# Side-chain changes in a nanobody against a YozE SAM-like protein

The target was the YozE SAM-like domain-containing protein of Aerococcus christensenii, or possibly one domain of it: MVLRPFYQYVQKYRNPSAQHPTAVEELAELIYLDGDFPKSSTEFHQLSDYIELNSRYSHFVGTFDDVWKAYLNND

The starting binder was a nanobody (VHH): QVQLVESGGGLVQAGGSLRLSCAASGSTSRIAFMGWYRQAPGKQRELVAAIYRSGIINYADSVKGRFTLSRDNAKNTVYLQMNSLKPEDTAVYYCNVLVGGDYWGQGTQVTVSS

Modelled complex:
Amino acid sequence: MVLRPFYQYVQKYRNPSAQHPTAVEELAELIYLDGDFPKSSTEFHQLSDYIELNSRYSHFVGTFDDVWKAYLNND
Amino acid sequence: QVQLVESGGGLVQAGGSLRLSCAASGSTSRIAFMGWYRQAPGKQRELVAAIYRSGIINYADSVKGRFTLSRDNAKNTVYLQMNSLKPEDTAVYYCNVLVGGDYWGQGTQVTVSS
């Protein structure tokens, strides 16, 4: 089974018209707009390091971990 | 398709205050992130303060309690109130806005003399 890139997977959580976005919806939109995001990656340590080292995502580390668990279970 | 106008920089003595403003115009519906970075000579650009669409505000540890970010949604403008300024705050301050793209201002110099 071939895993889709996480960047592709996370797009399903985007909700740009939400008045009160959830943390997952905010994270998905930030990732979508991030031109430097590793868009072909399927590797947790690469993406986790990217998220943790980029201050733009500092409030979303836990949210990323939750979405990663969903990605592994539902992709 | 987004224009950013920054203002409010300058020279100030240590202990003083400045207020930066950044107004976004153009295709500005549903701004995801709006705030300020700074870059001192020979250093990497760092996040200072930003507001997310949810209203969460993120401050660098080095400025907490001294700097206050606020937003006027009607004008798509953020303000950075900078109090108790230190020489270490000397940098070029850049406005950054995520809205359909990643947009940066031209930068405004803040210089804090002792």

Numbering runs sequentially along each chain and follows no antibody scheme. Every structure, gain and loss described here was a computational estimate, not a measurement.

The site on the target combined helical residues (acidic E26 and E29, hydrophobic L30 and L33) with two loop stretches, one including P16, A18, Q19 and P21, the other running from S55 to F60. The binder reached it mainly through its three variable loops. CDR1 met target P16, S17, L30 and R56, CDR2 spanned both loop stretches along with E26 and L30, and CDR3 lay against target L33 and R56. Each variant was built from the best design so far and compared with it.

## R to K at position 30, N to G at position 96, L to M at position 98

Predicted binding was weaker with these changes. Binder R30 had hydrogen-bonded to the backbone of target P16, N96 had hydrogen-bonded to target R56, and L98 had rested against target L33 and R56. Glycine cannot replace a side-chain hydrogen bond, which may have mattered, but the variant could not be placed reliably and no single change could be blamed.

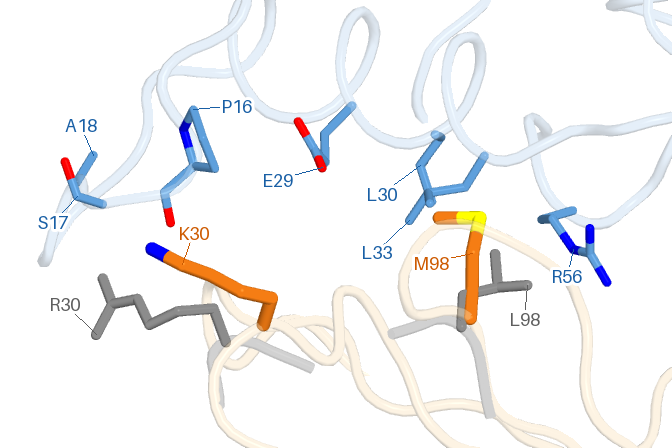
L to M at position 98 and R to K at position 30, overlaid on the earlier pose near target P16, L33 and R56, with old side chains gray, new ones orange and target residues blue. Each close-up shows one of several predicted models, with close polar atoms joined by dashes; only those that persist from model to model count as bonds in the text.

## S to R at position 54, I to L at position 57

This variant ranked lower. Binder S54 had hydrogen-bonded to target E26 through both backbone and side chain, while I57 only grazed target H59. Arginine can pair with glutamate, but may have been too long for the place serine occupied. The new arrangement remained uncertain.

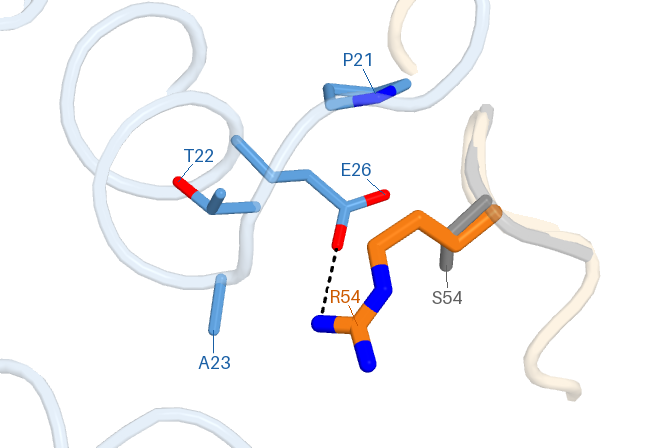
S to R at position 54, near target P21 and E26.

## Y to S at position 52, R to F at position 53, S to T at position 54

Computed binding went down, and no dependable pose emerged. Binder Y52 had lain against target L30 and F60, R53 had hydrogen-bonded to the target backbone at N15 and P16, and S54 had held target E26. Serine lacks tyrosine's ring and phenylalanine lacks arginine's hydrogen-bond donors, so several interactions probably suffered together.

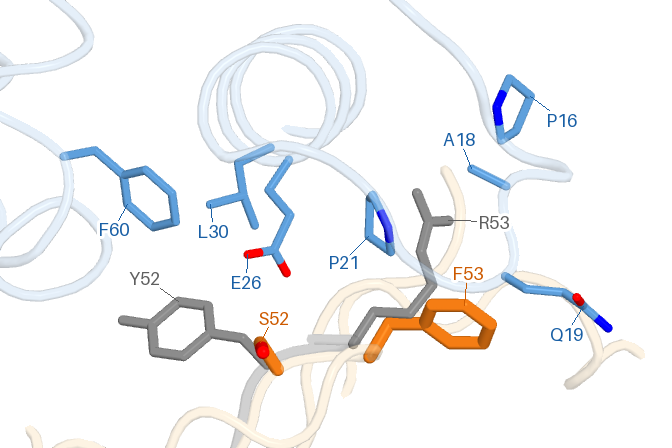
R to F at position 53 and Y to S at position 52, overlaid on the earlier pose near target P16, P21, L30 and F60.

## A to V at position 32, Y to F at position 52

The pair was predicted to be damaging. Binder A32 had brushed target E29, L30 and L33, and Y52 had hydrogen-bonded to the backbone of target R56. Phenylalanine keeps the ring but lacks the hydroxyl, while valine adds bulk beside the helix. Either could have hurt, and the modelled complex was too uncertain to show which.

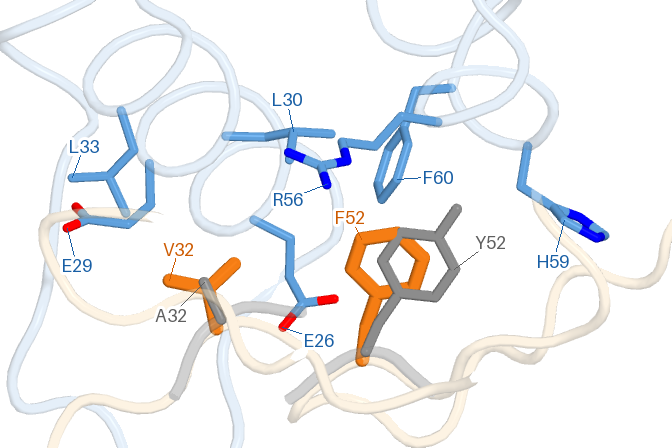
Y to F at position 52 and A to V at position 32, near target L30, R56 and F60.

## Y to L at position 52, G to A at position 100

These changes lowered the ranking and left the binder's placement in doubt. Binder G100 had made only marginal contact with target L33, whereas Y52 had supplied both packing and a hydrogen bond. Losing the tyrosine seemed the likelier cause, though this variant did not isolate it.

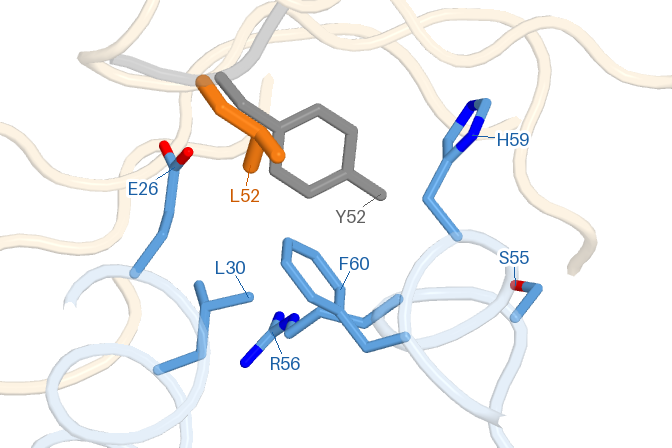
Y to L at position 52, near target L30, R56 and F60.

## A to V at position 32, N to T at position 96, V to Q at position 99

Predicted binding weakened. Binder A32 and V99 had both sat at the edge of target L33, and N96 had hydrogen-bonded to target R56. The shorter threonine might not have reached that arginine, but there was no trustworthy structure in which to check.

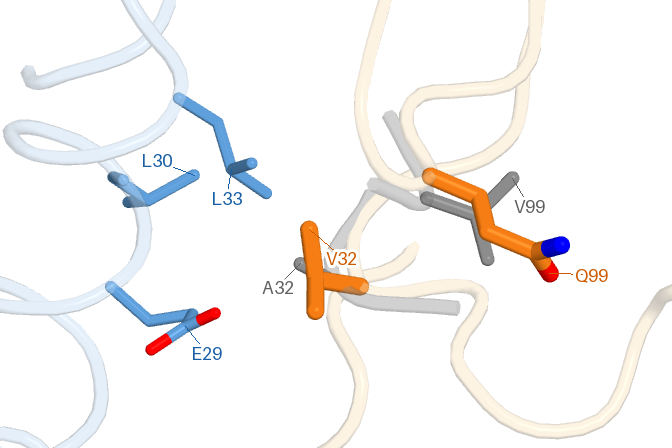
A to V at position 32 and V to Q at position 99, near target E29, L30 and L33.

## N to D at position 58

On its own, this change brought computed binding down. Binder N58 had hydrogen-bonded to target S58 and the backbone of S55, and leaned on H59. Aspartate has nearly the same shape, but is charged and cannot donate a side-chain hydrogen bond to a backbone carbonyl. That was a plausible cost, although the new contacts could not be established.

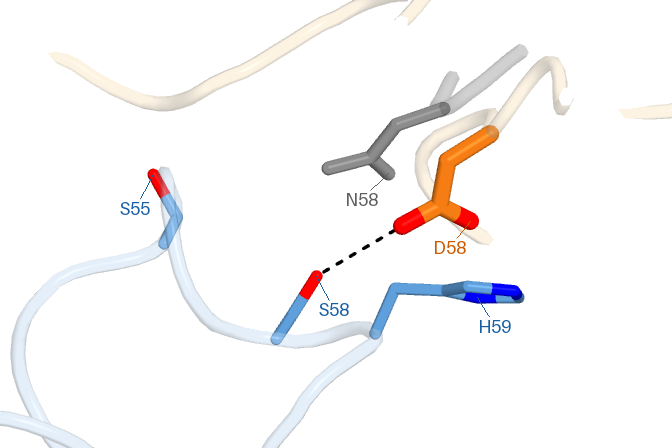
N to D at position 58, near target S55, S58 and H59.

## R to N at position 30

Predicted binding was much stronger, and this variant replaced the starting binder as the best design so far. Binder R30 had hydrogen-bonded to the backbone of target P16 and touched S17, whereas N30 simply rested against P16. A short, neutral side chain may have been easier to accommodate beside this loop, but the contacts alone did not explain so large a gain.

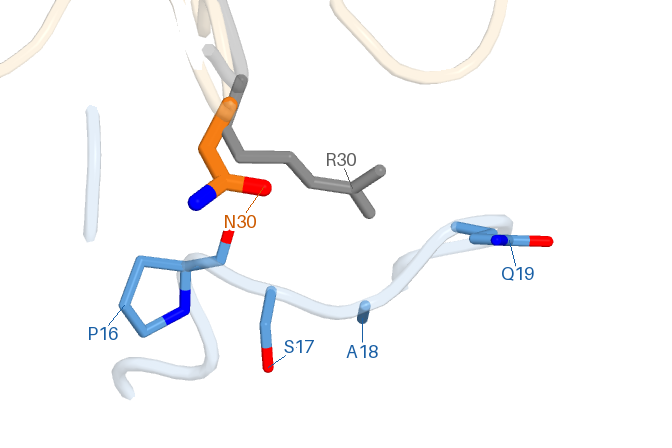
R to N at position 30, near target P16 and S17.

## Y to L at position 52

Made alone, this change ranked far lower, with no reliable pose. Binder Y52 had joined hydrophobic contact with target L30 and F60 to a hydrogen bond with the R56 backbone. Leucine is hydrophobic too, but has neither a flat ring nor a hydroxyl, which suggested that this spot needed more than a greasy side chain.

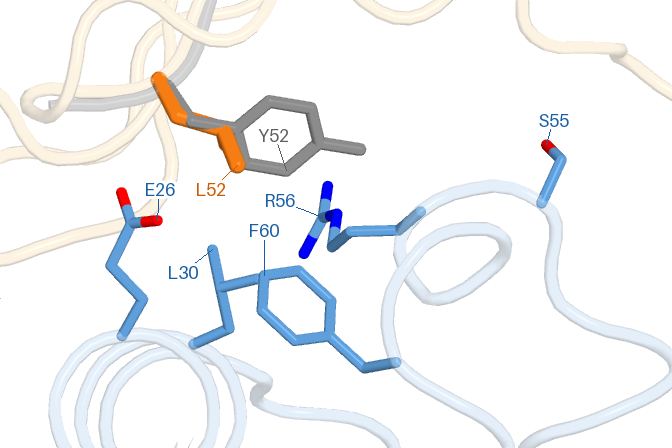
Y to L at position 52, among target E26, L30, R56 and F60.

## R to K at position 53, G to R at position 100

Computed binding went up, and both changes were carried forward. Binder K53 kept the contacts that R53 had made in the best design so far: hydrogen bonds to the target backbone at P16 and A18, packing against P21, and a bond from its own backbone to target E26. Binder R100, like the glycine, only skimmed target L33.

The differences appeared elsewhere. Binder D102 gained a salt bridge to target R56, Y52 settled against that same arginine, and S54 met target P21. Meanwhile, binder N30 lost its packing with target P16, as did F33 with target L30. The new charge pair may have driven the gain, but neither change could be credited alone.

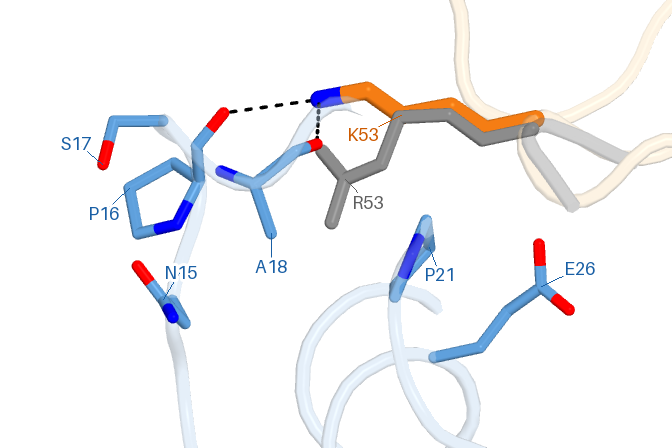
R to K at position 53, near target P16, A18, P21 and E26.

## F to M at position 33, K to R at position 53, N to D at position 58

This combination was predicted to be very damaging, and its geometry was unresolved. It removed the ring of binder F33 from target R56, restored arginine opposite target P16 and A18, and replaced the amide that bonded to target S55 and S58. The aspartate had already been unfavorable alone and probably contributed.

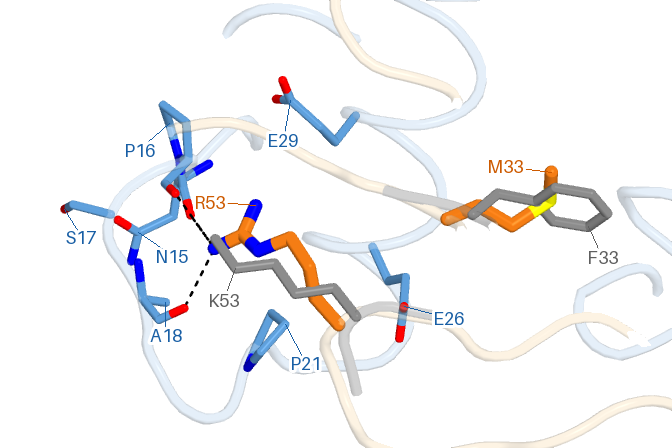
K to R at position 53 and F to M at position 33, near target P16, P21, E26 and E29.

## F to E at position 33

The variant ranked lower. Binder E33 stayed against target R56 and added a salt bridge to it, and L98 gained contact with target L30. However, target R56 lost its packing with binder Y52 and its hydrogen bond with binder N96. The added charge pair apparently did not repay disturbing the arginine's existing partners.

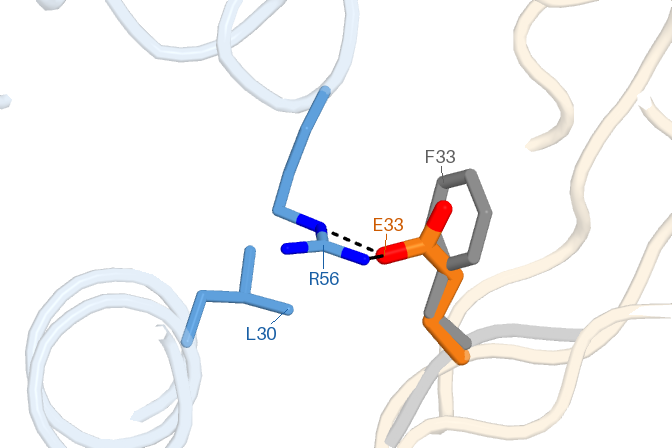
F to E at position 33, near target L30 and R56.

## F to L at position 33, N to D at position 58

Predicted binding fell sharply. The leucine still lay against target R56. Binder D58 hydrogen-bonded to target S58 and H59 but lacked asparagine's bond to the S55 backbone, and binder S54 lost contact with target P21. Placing a charge in the interface and giving up an aromatic face against arginine could both have been costly.

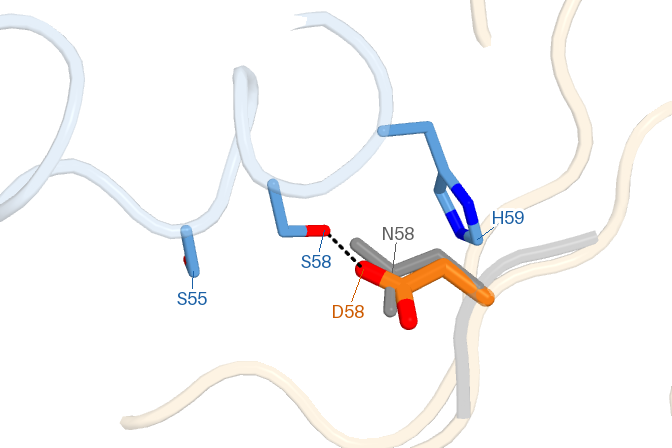
N to D at position 58, beside target S55, S58 and H59.

## F to L at position 33, S to D at position 54, G to R at position 101

This variant ranked much lower and could not be positioned with confidence. Binder F33 had covered target R56, S54 had touched target P21 and hydrogen-bonded to E26, and G101 had scarcely reached target L33. Repulsion between the new aspartate and target E26 was a reasonable suspect, though the other changes may have shared the blame.

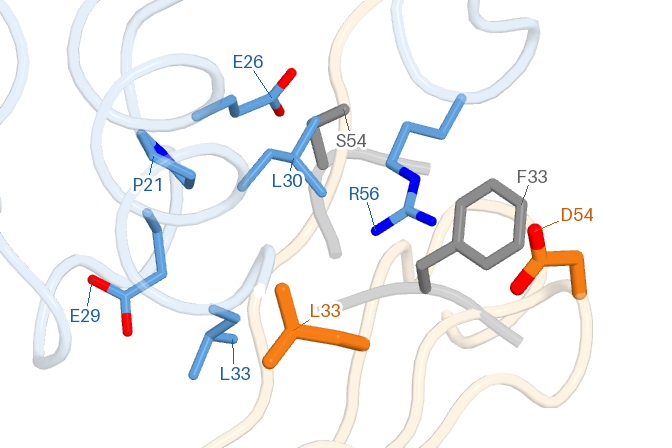
F to L at position 33 and S to D at position 54, near target P21, E26 and R56.

## S to F at position 29, I to V at position 56, N to I at position 58

Together these changes were predicted to be advantageous, and all were kept. Binder position 29 had no steady contact with the target before or after, and V56 lay against target H59 as isoleucine had. Binder I58 gave up asparagine's hydrogen bonds and only brushed target S55, S58 and H59. Binder Y52 gained contact with target H59, while S54 lost contact with target P21.

The contacts did not clearly explain the gain. They did suggest that aspartate's trouble at position 58 lay more in its charge than in a missing hydrogen bond, since isoleucine could not make that bond either.

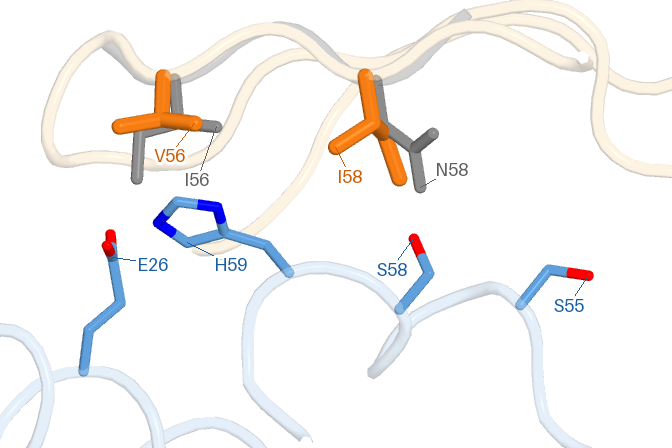
N to I at position 58 and I to V at position 56, near target S55, S58 and H59.

## K to R at position 53, S to T at position 54, V to T at position 56

Computed binding dropped steeply. Binder R53 kept the bond to the backbone of target P16 but lost lysine's contacts with A18, P21 and E26. Binder T54 pressed against target P21 and E26 and still hydrogen-bonded to the glutamate, though no longer through its backbone. Binder T56 stayed on target H59. Arginine had made the fuller set of contacts earlier, so the extra methyl at position 54 may have displaced the loop, but this was not tested alone.

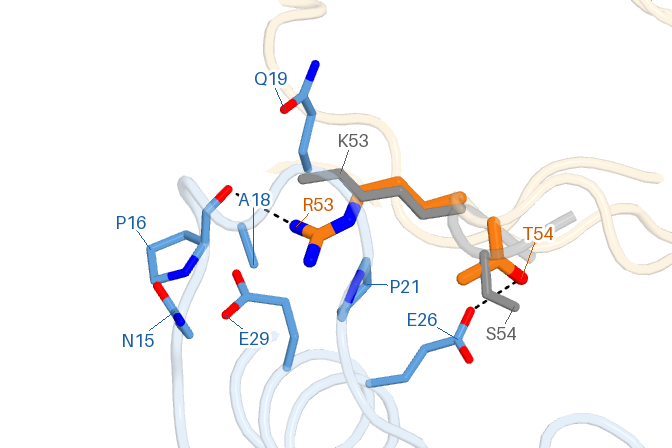
K to R at position 53 and S to T at position 54, near target P16, A18, P21 and E26.

## F to L at position 33, V to A at position 99

Predicted binding was weaker. The leucine maintained contact with target R56, and binder A99, like valine, hardly met target L33. Target R56 gained a hydrogen bond from binder Y37 but lost its packing with binder L98, perhaps another unfavorable rearrangement around this arginine.

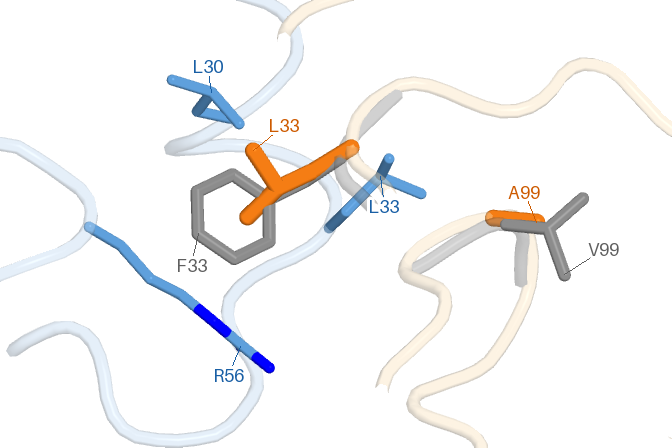
F to L at position 33 and V to A at position 99, near target L30, L33 and R56.

## The final design and what this target wants

The best design overall carried F29, N30, K53, V56, I58 and R100. It ranked far above the start, and its interface was predicted with confidence.

Its sequence was: QVQLVESGGGLVQAGGSLRLSCAASGSTFNIAFMGWYRQAPGKQRELVAAIYKSGVIIYADSVKGRFTLSRDNAKNTVYLQMNSLKPEDTAVYYCNVLVRGDYWGQGTQVTVSS

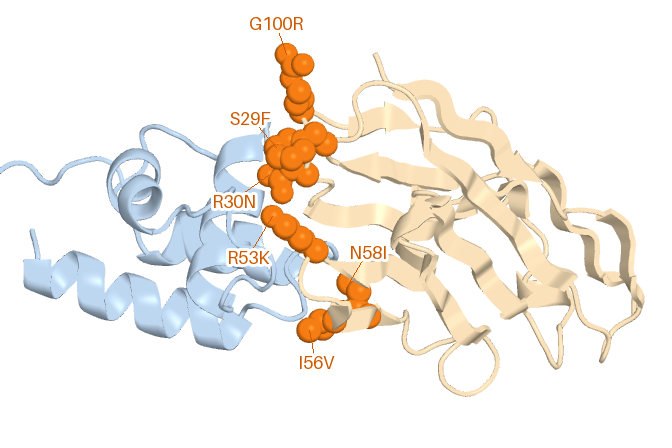
The whole final complex, with the target pale blue, the binder pale orange and side chains that differ from the start as orange spheres.

The predictions favored an interface centered on CDR2. Tyrosine at binder position 52 lay against target E26, L30, H59 and F60 while hydrogen-bonding to the R56 backbone, and every variant that replaced it ranked lower. Position 53 suited a long hydrogen-bond donor, finally lysine, reaching the target backbone at P16 and A18. A small serine at position 54 accompanied close backbone bonding to target E26, and variants with bulkier or acidic residues there all fared worse, though each carried other changes.

Target R56 was the other focus. The predictions favored surrounding it with the binder's aromatic F33, hydrophobic L98, polar N96 and acidic D102. Toward the edges, they preferred asparagine to arginine at binder position 30, where N30 finally hydrogen-bonded to the backbone of target P16. They also accepted hydrophobic residues at binder positions 47, 56 and 58, beside the target loop from S55 to H59.

The computed results argued against removing the ring at binder position 33 or 52, crowding position 54, or placing aspartate at position 58. An added salt bridge or hydrogen bond did not guarantee stronger predicted binding when neighboring contacts were lost in exchange.